Mutating an antibody Fv against a single-stranded DNA-binding protein

The target is single-stranded DNA-binding protein from Thermospira aquatica: MSKSVNVVVVEGGVVREPQIRYTSEGSAYTRFAIAHTAFSQKQAEKKETSYFEVTAWGKIAEICAAYLKKGRRIIVSGKLHKSRWEDPTGQKHAKVTITANDVKFMPPSKQKKNS

The starting binder, numbered sequentially along each chain (HC marks heavy-chain residues, LC light-chain residues, and unmarked residues are the target's): VH: QVQLTESGPGLVAPSQSLSITCTVSGFSLTSYFIHWVRQPPGKGLEWLVVIFTEGSADYNSALKSRLSISKDNSKSQVFLKMNSLQTDDTAMYYCARLLVEDYWGQGTTLTVSS VL: DIELTQSPATLSVTPGDSVSLSCRASQSIDVYLHWYQQKSHESPRLLIKYTKKLESGIPSRFSGSGSGTDFTLSINSVETEDFGMYFCQQSYNDQWTFGGGTKLEIK

In silico complex, binder last:
């Protein structure tokens, strides 16, 4: 078949809240951004933060728009989407985003279970 | 068929605790969030809490010291507890799946009276 | 908390009339305003989400408009099944609130 494997799973905190949008056909979609922080194994105090834009469609877009707020930790499962365009000056641009297939809300990281 | 059904004690004395259960069918609690909303007799709607799929919750800040919510995914049940009941907690209590394919239970009446 | 003020409190109409119900927010809530109907002895039902998106199964005579702080639910040619309470609700932040309601009743 013509399909190749395209899977991504990323954990991050919401840094730009989604806004709901609708196409002319009435399909829901939204975009938001998450911050993913990784640590160097060789430099234990060094943190590296990557920002990923996430696009969601349909039901997932509606869940995200209704419930995601800045600072919420989530796991996004989906696929990479690379868009390319040329601006009016002739410069070429590319952007990679995640198209979400699923979004899981993470529990608060500092909560005590036995209190 | 999506269905939500509340069950609770009906009548409770002041200072006691409320425990009500929402039983769902037709969908999984691992895929949807559940809200509790109450409506005092003859009055409007008051949002209480939402529980997320992973079990964390956002509470109405005015009531959060008295509220707790939990769930059992395998039994398709969500549990609401409210402590230190007063007569003004008398209301119809609904569980609901909101905004994303909106569904409400029929509600269960709680009366707080001596 | 974001306060939602609905007006009028009661609206008396004859079937076939067109009506508008108002909801005003105490601060901007962008488009995160939703409309519910509640008939006597029934649970609430979502009519419109995100200001103007009609929920599946809701008749096209219902429509919504507005943004920011001022929102309107419109019913074109009221039918007998439309009488009841109407509530607005905001989901702009993590403290969801409902308006006080508008009663739509037969004249």

None of these binders has been made or tested; all structures and binding effects are predictions.

Q: Could LC Y32Q + LC Y50I cost the binder some of its grip?

A: Yes, the predicted grip loosens drastically. In the starting parent sequence, LC Y32 hydrogen-bonds to the P18 backbone and LC Y50 rests against I20 and Y22. Without these rings no reliable pose emerges, so at least one probably matters.

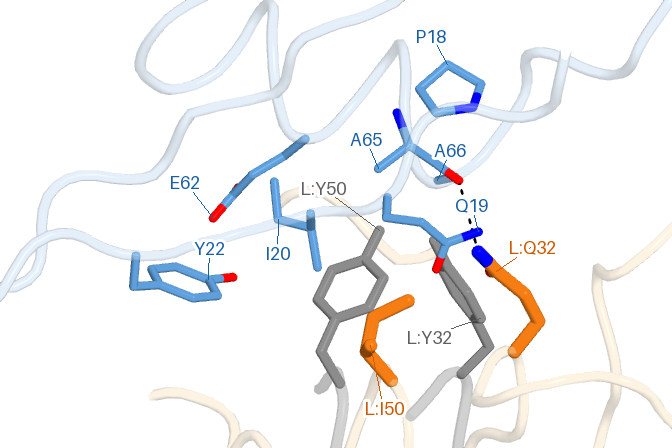
LC Y32Q + LC Y50I near P18, I20 and Y22, with old side chains gray, new ones orange and target residues blue. The close-ups each come from a single predicted structure, whose polar contacts are dashed; the text follows the consensus of the predictions, so the two can differ.

Q: Do HC F33H + HC L98I + LC D30G compromise binding?

A: Yes, severely, in the prediction. HC F33 lies against I63, Y67 and F105, a hydrophobic patch that may suit polar histidine poorly. HC L98 makes a backbone hydrogen bond to Y67, and LC D30 grazes Q19. The mutant has no dependable pose to reveal the cause.

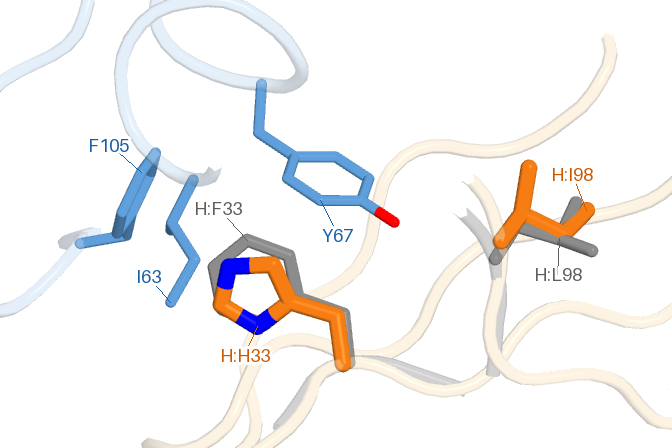
HC F33H + HC L98I beside I63, Y67 and F105.

Q: Hypothetically, would HC S56T + LC Y92R make binding worse or better?

A: Better, as modelled. Threonine, with its extra methyl, packs against P107, which serine only brushes. LC Y92 skims K69, whereas arginine forms a salt bridge with E17. HC E54 also trades M106 and P107 for a salt bridge with K104. Either mutation could help, and this mutant becomes the parent sequence.

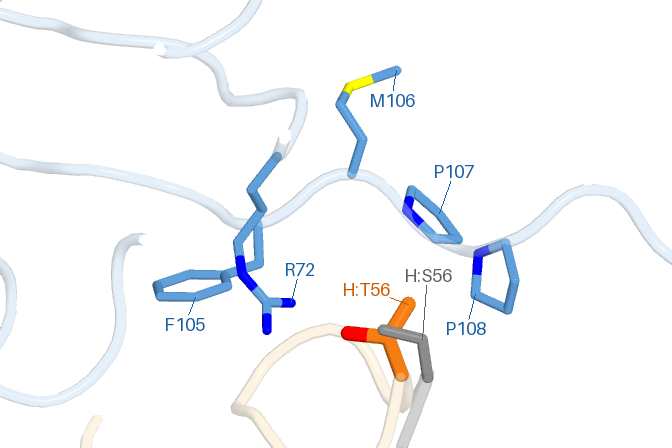
HC S56T near R72, M106, P107 and P108.

Q: Say we introduce LC D30G + LC V31F. Gain, loss or no real change?

A: No real change is predicted. Glycine gives up a faint contact with Q19, while phenylalanine reaches Q19 where valine makes no lasting contact. This edge seems permissive, and the parent sequence stays.

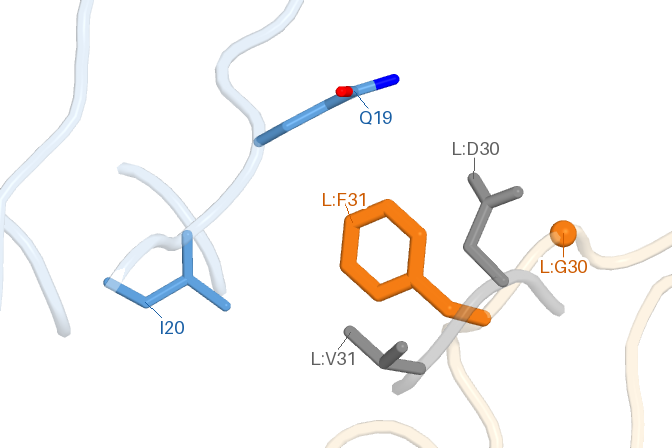
LC D30G + LC V31F near Q19 and I20.

Q: Do HC V100D + LC K49N compromise binding relative to the parent sequence?

A: Yes, computed binding weakens. HC V100, in CDR-H3, fits against K59, E62 and I63. Aspartate keeps only K59 and puts negative charge beside E62, which is probably unfavorable. Asparagine loses the salt bridge from framework residue LC K49 to E62, although LC K53 steps in.

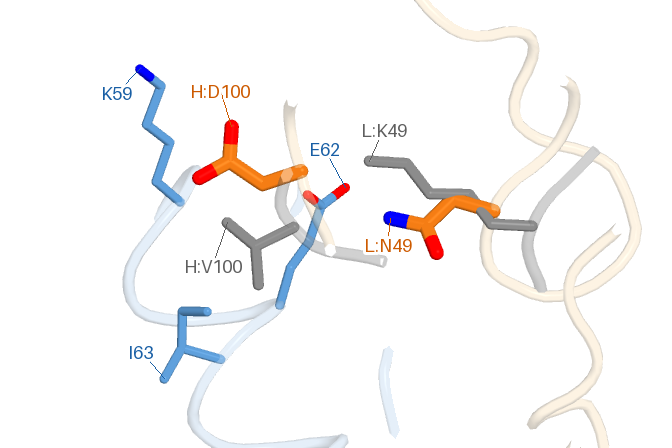
HC V100D + LC K49N near K59, E62 and I63.

Q: Might HC T56I + LC Y50L make this a weaker binder?

A: Not weaker, just about equivalent in the prediction. Isoleucine extends the P107 contact to F105 and M106. Leucine still meets I20 but cannot make tyrosine's hydrogen bond to the E62 backbone. Gain and loss may cancel, and neither mutation is kept.

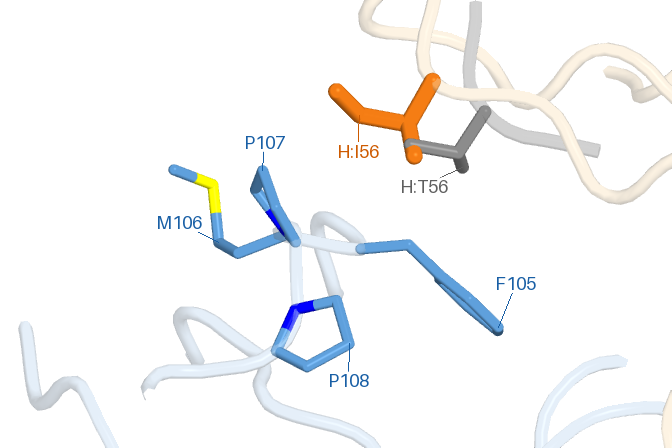
HC T56I beside F105, M106 and P107.

Q: Could HC S31G + HC F52L loosen the grip?

A: No, the modelled grip stays much as before. HC S31 has only a glancing K59 contact to lose. HC F52 presses against Y67, R72 and F105, while leucine just grazes the last two. HC E54 loses its K104 salt bridge, but HC E101 gains one with K59, perhaps compensating. The parent sequence stands.

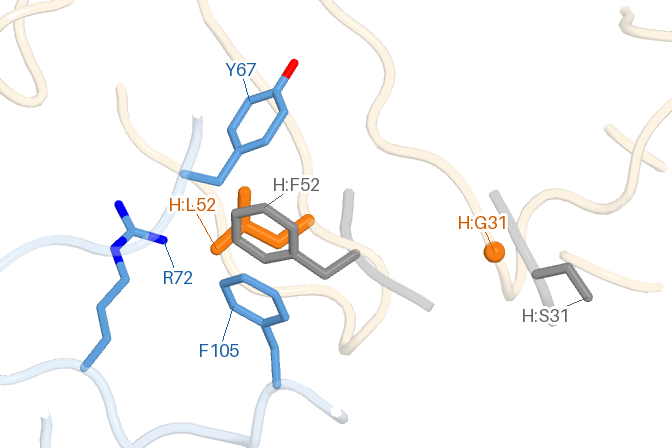
HC S31G + HC F52L, with Y67, R72 and F105.

Q: Tell me if HC F52N + HC T56S + LC S91W compromise binding.

A: Yes, predicted binding is badly compromised. The smaller, polar CDR-H2 residues only brush F105 and P107. Tryptophan packs against A66 and K69 more than serine does, yet HC F33 loses I63 and HC H35 stops packing against Y67. Lost hydrophobic contact or crowding by tryptophan could be responsible.

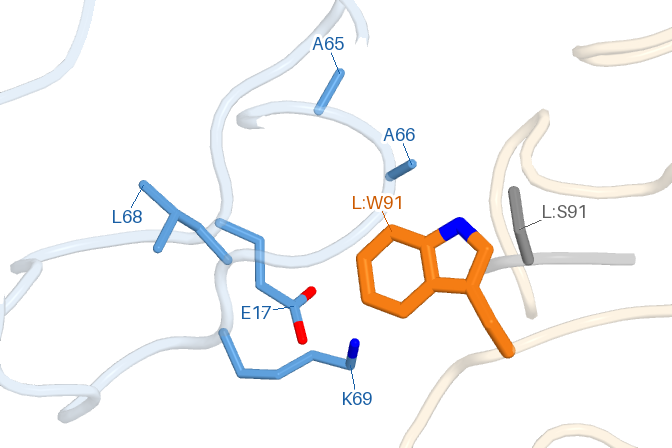
LC S91W near A65, A66 and K69.

Q: Would HC T56S + HC L98S + LC R92Y make binding worse or better?

A: Far worse, as computed. The two reversions remove the P107 contact and the E17 salt bridge, the pose shifts, and HC E54 leaves K104. HC L98 touches Y67 only lightly, as does serine, but the size of the drop hints that a hydrophobic residue there supports CDR-H3.

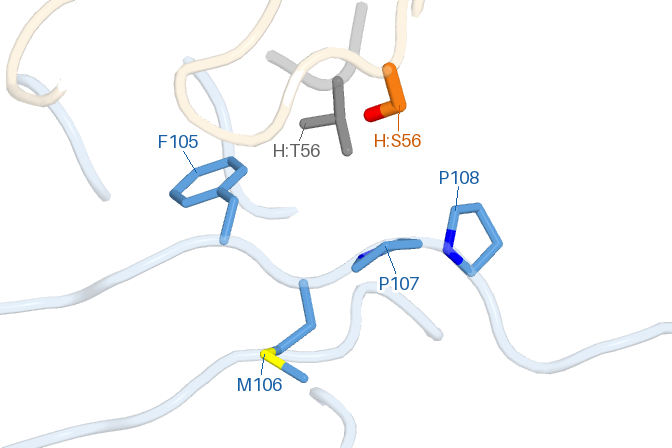
HC T56S near F105, M106 and P107.

Q: Say we engineer in HC T30D + HC F52R + LC Y50H. Gain, loss or no real change?

A: A predicted loss. Arginine abandons the aromatic packing against Y67 and F105 and sits near R72, where like charges probably repel. Histidine keeps I20 but loses the bond to the E62 backbone. HC position 30 makes no steady contact either way.

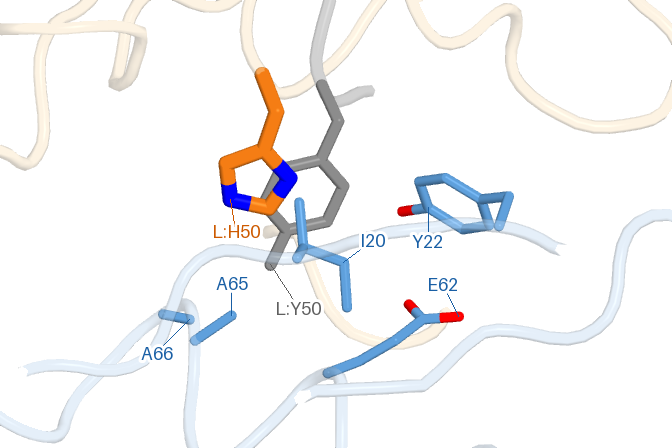
LC Y50H near I20, Y22 and E62.

Q: Do HC L98I + LC S91T compromise binding relative to the parent sequence?

A: No, they are a predicted improvement, though the contacts don't explain it. Isoleucine grazes Y67 as leucine does, threonine loses serine's faint contacts with A66 and K69, and HC Y32 leaves K59. Beta-branched side chains might steady the two CDR3 loops. This mutant is the new parent sequence.

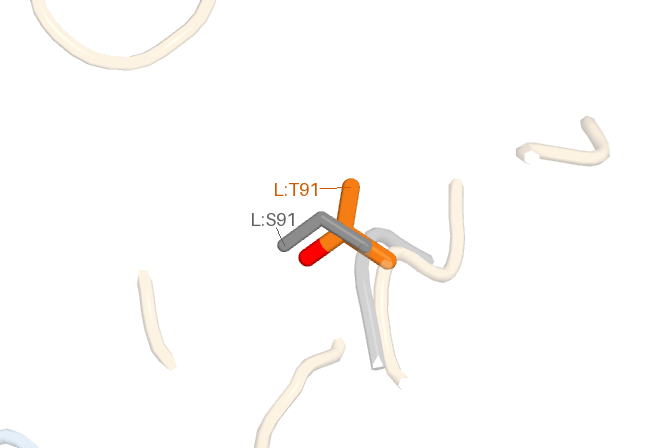
LC S91T, with no target residue close enough to draw.

Q: I was wondering whether LC K49N + LC K53L make this a weaker binder.

A: Yes, a much weaker one is predicted, with no trustworthy pose. LC K49, though close to positive K59, forms a salt bridge with E62. LC K53 lies against Y22 and hydrogen-bonds to the G26 backbone. With both lysines gone, LC K53 can no longer take over at E62, which may explain the collapse.

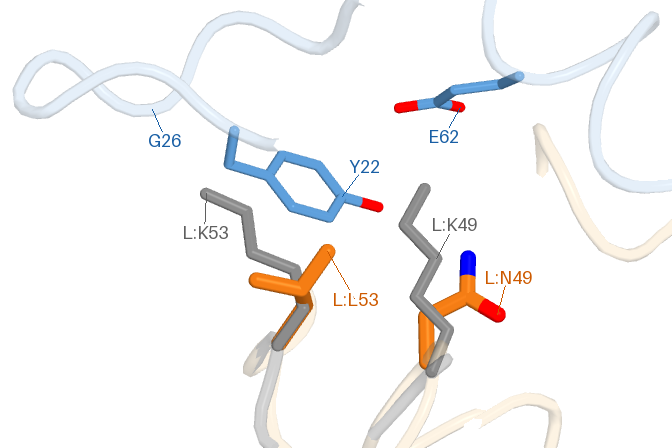
LC K49N + LC K53L laid onto the parent sequence's pose, near Y22, G26 and E62.

Q: Could HC F33L + HC D58N + HC V100Y cost some grip?

A: Yes, the computed grip loosens. Leucine keeps Y67 and F105 but loses I63. Neutral asparagine cannot maintain the salt bridge with R72. Tyrosine retains I63 but loses valine's contacts with K59 and E62, perhaps because it is too bulky. Any of these could contribute.

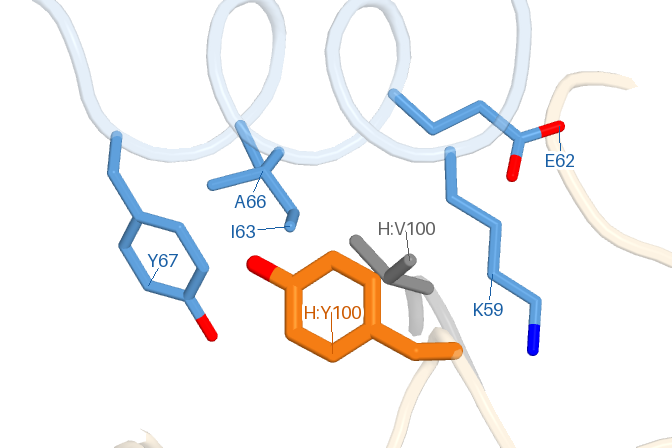
HC V100Y near K59, E62 and I63.

Q: Tell me if LC K49N + LC K53Y compromise binding.

A: Yes, heavily, and the prediction again settles on no pose. Tyrosine could in principle stack against Y22, but it does not rescue the double lysine loss. Like leucine, it offers E62 no positive charge.

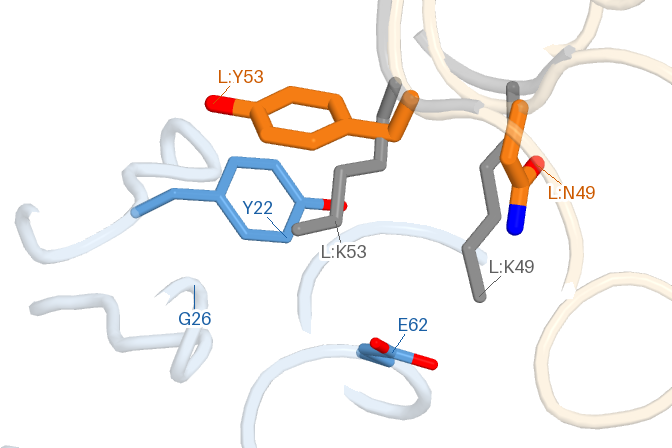
LC K49N + LC K53Y laid onto the parent sequence's pose, near Y22, G26 and E62.

Q: Hypothetically, would HC F33P + LC D30S + LC D94E make binding worse or better?

A: Better, in the prediction. Proline keeps Y67 but gives up I63 and F105, and serine drops the slight Q19 contact. Glutamate, longer than aspartate, packs against positively charged K69. HC Y32 regains K59 and HC T56 hydrogen-bonds to the F105 backbone, while LC K53 releases G26. Proline may stiffen CDR-H1, but no mutation can be credited alone. All three enter the parent sequence.

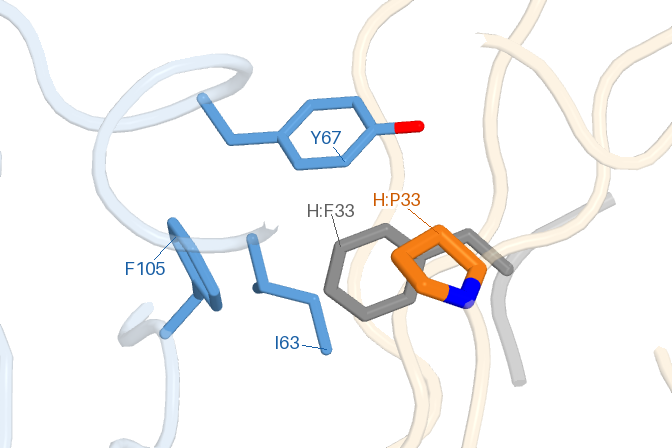
HC F33P near I63, Y67 and F105.

Q: Say we make HC F52S + HC T56G + LC Y32F. Gain, loss or no real change?

A: A large predicted loss. Serine leaves Y67 and F105, and glycine forfeits both the P107 packing and the bond to the F105 backbone. Phenylalanine lacks the hydroxyl to bond with the P18 backbone. A new backbone hydrogen bond from HC I98 to Y67 evidently cannot make up for this.

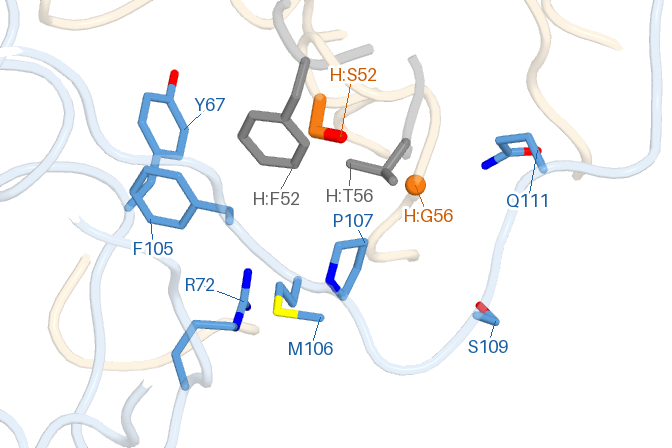
HC F52S + HC T56G near Y67, F105 and P107.

Q: Do HC E54L + LC E94R compromise binding relative to the parent sequence?

A: No, predicted binding roughly matches it. Leucine keeps K104 but loses F105, and arginine leaves K69 to sit near like-charged R72. New contacts may compensate: the HC T30 backbone bonds to K104, and HC T56 swaps its hydrogen bond for packing against F105 and M106. Neither mutation is kept.

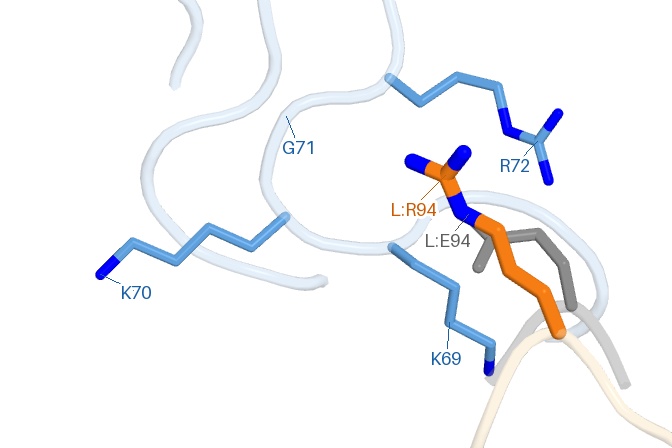
LC E94R near K69 and R72.

The best design carries HC F33P + HC S56T + HC L98I + LC D30S + LC S91T + LC Y92R + LC D94E. It is predicted to bind far better than the start, with a confidently modelled interface: VH: QVQLTESGPGLVAPSQSLSITCTVSGFSLTSYPIHWVRQPPGKGLEWLVVIFTEGTADYNSALKSRLSISKDNSKSQVFLKMNSLQTDDTAMYYCARILVEDYWGQGTTLTVSS VL: DIELTQSPATLSVTPGDSVSLSCRASQSISVYLHWYQQKSHESPRLLIKYTKKLESGIPSRFSGSGSGTDFTLSINSVETEDFGMYFCQQTRNEQWTFGGGTKLEIK

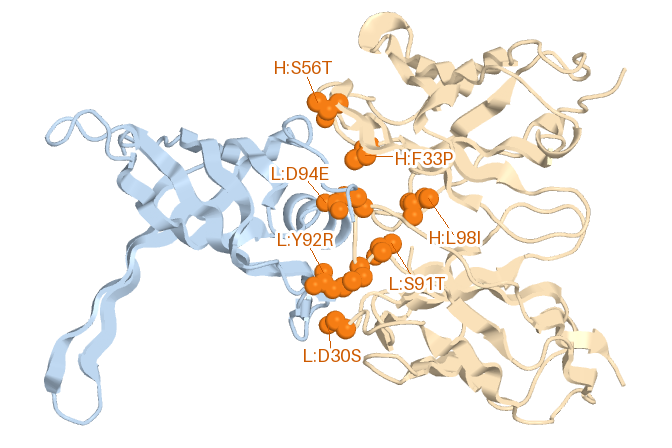
The final complex, target pale blue and binder pale orange, with mutated side chains as orange spheres.

The predictions favor enclosing the target's helical Y67 with the rings of HC P33, HC H35, HC F52 and LC W96, with HC H35 also hydrogen-bonding to it. HC position 52, which also meets F105, seems to need a hydrophobic side chain. They favor threonine or isoleucine at HC position 56 against P107, compact HC V100 against E62 and I63, and HC I98 together with LC T91.

Around this core, they favor complementary charges: LC K49 for E62, LC R92 for E17 and HC D58 for R72. LC K53 lies against Y22, LC Y32 offers its hydroxyl to the P18 backbone, and LC Y50 covers I20, where leucine also appears acceptable. HC position 54 and LC positions 30, 31 and 94 look more forgiving.

The changes to avoid, all inferred from combined mutations, are removing both LC lysines at 49 and 53, replacing LC Y32, putting polar or charged residues at HC position 52, shrinking HC T56, placing serine at HC position 98 or tryptophan at LC position 91, and using an acidic or bulky residue at HC position 100.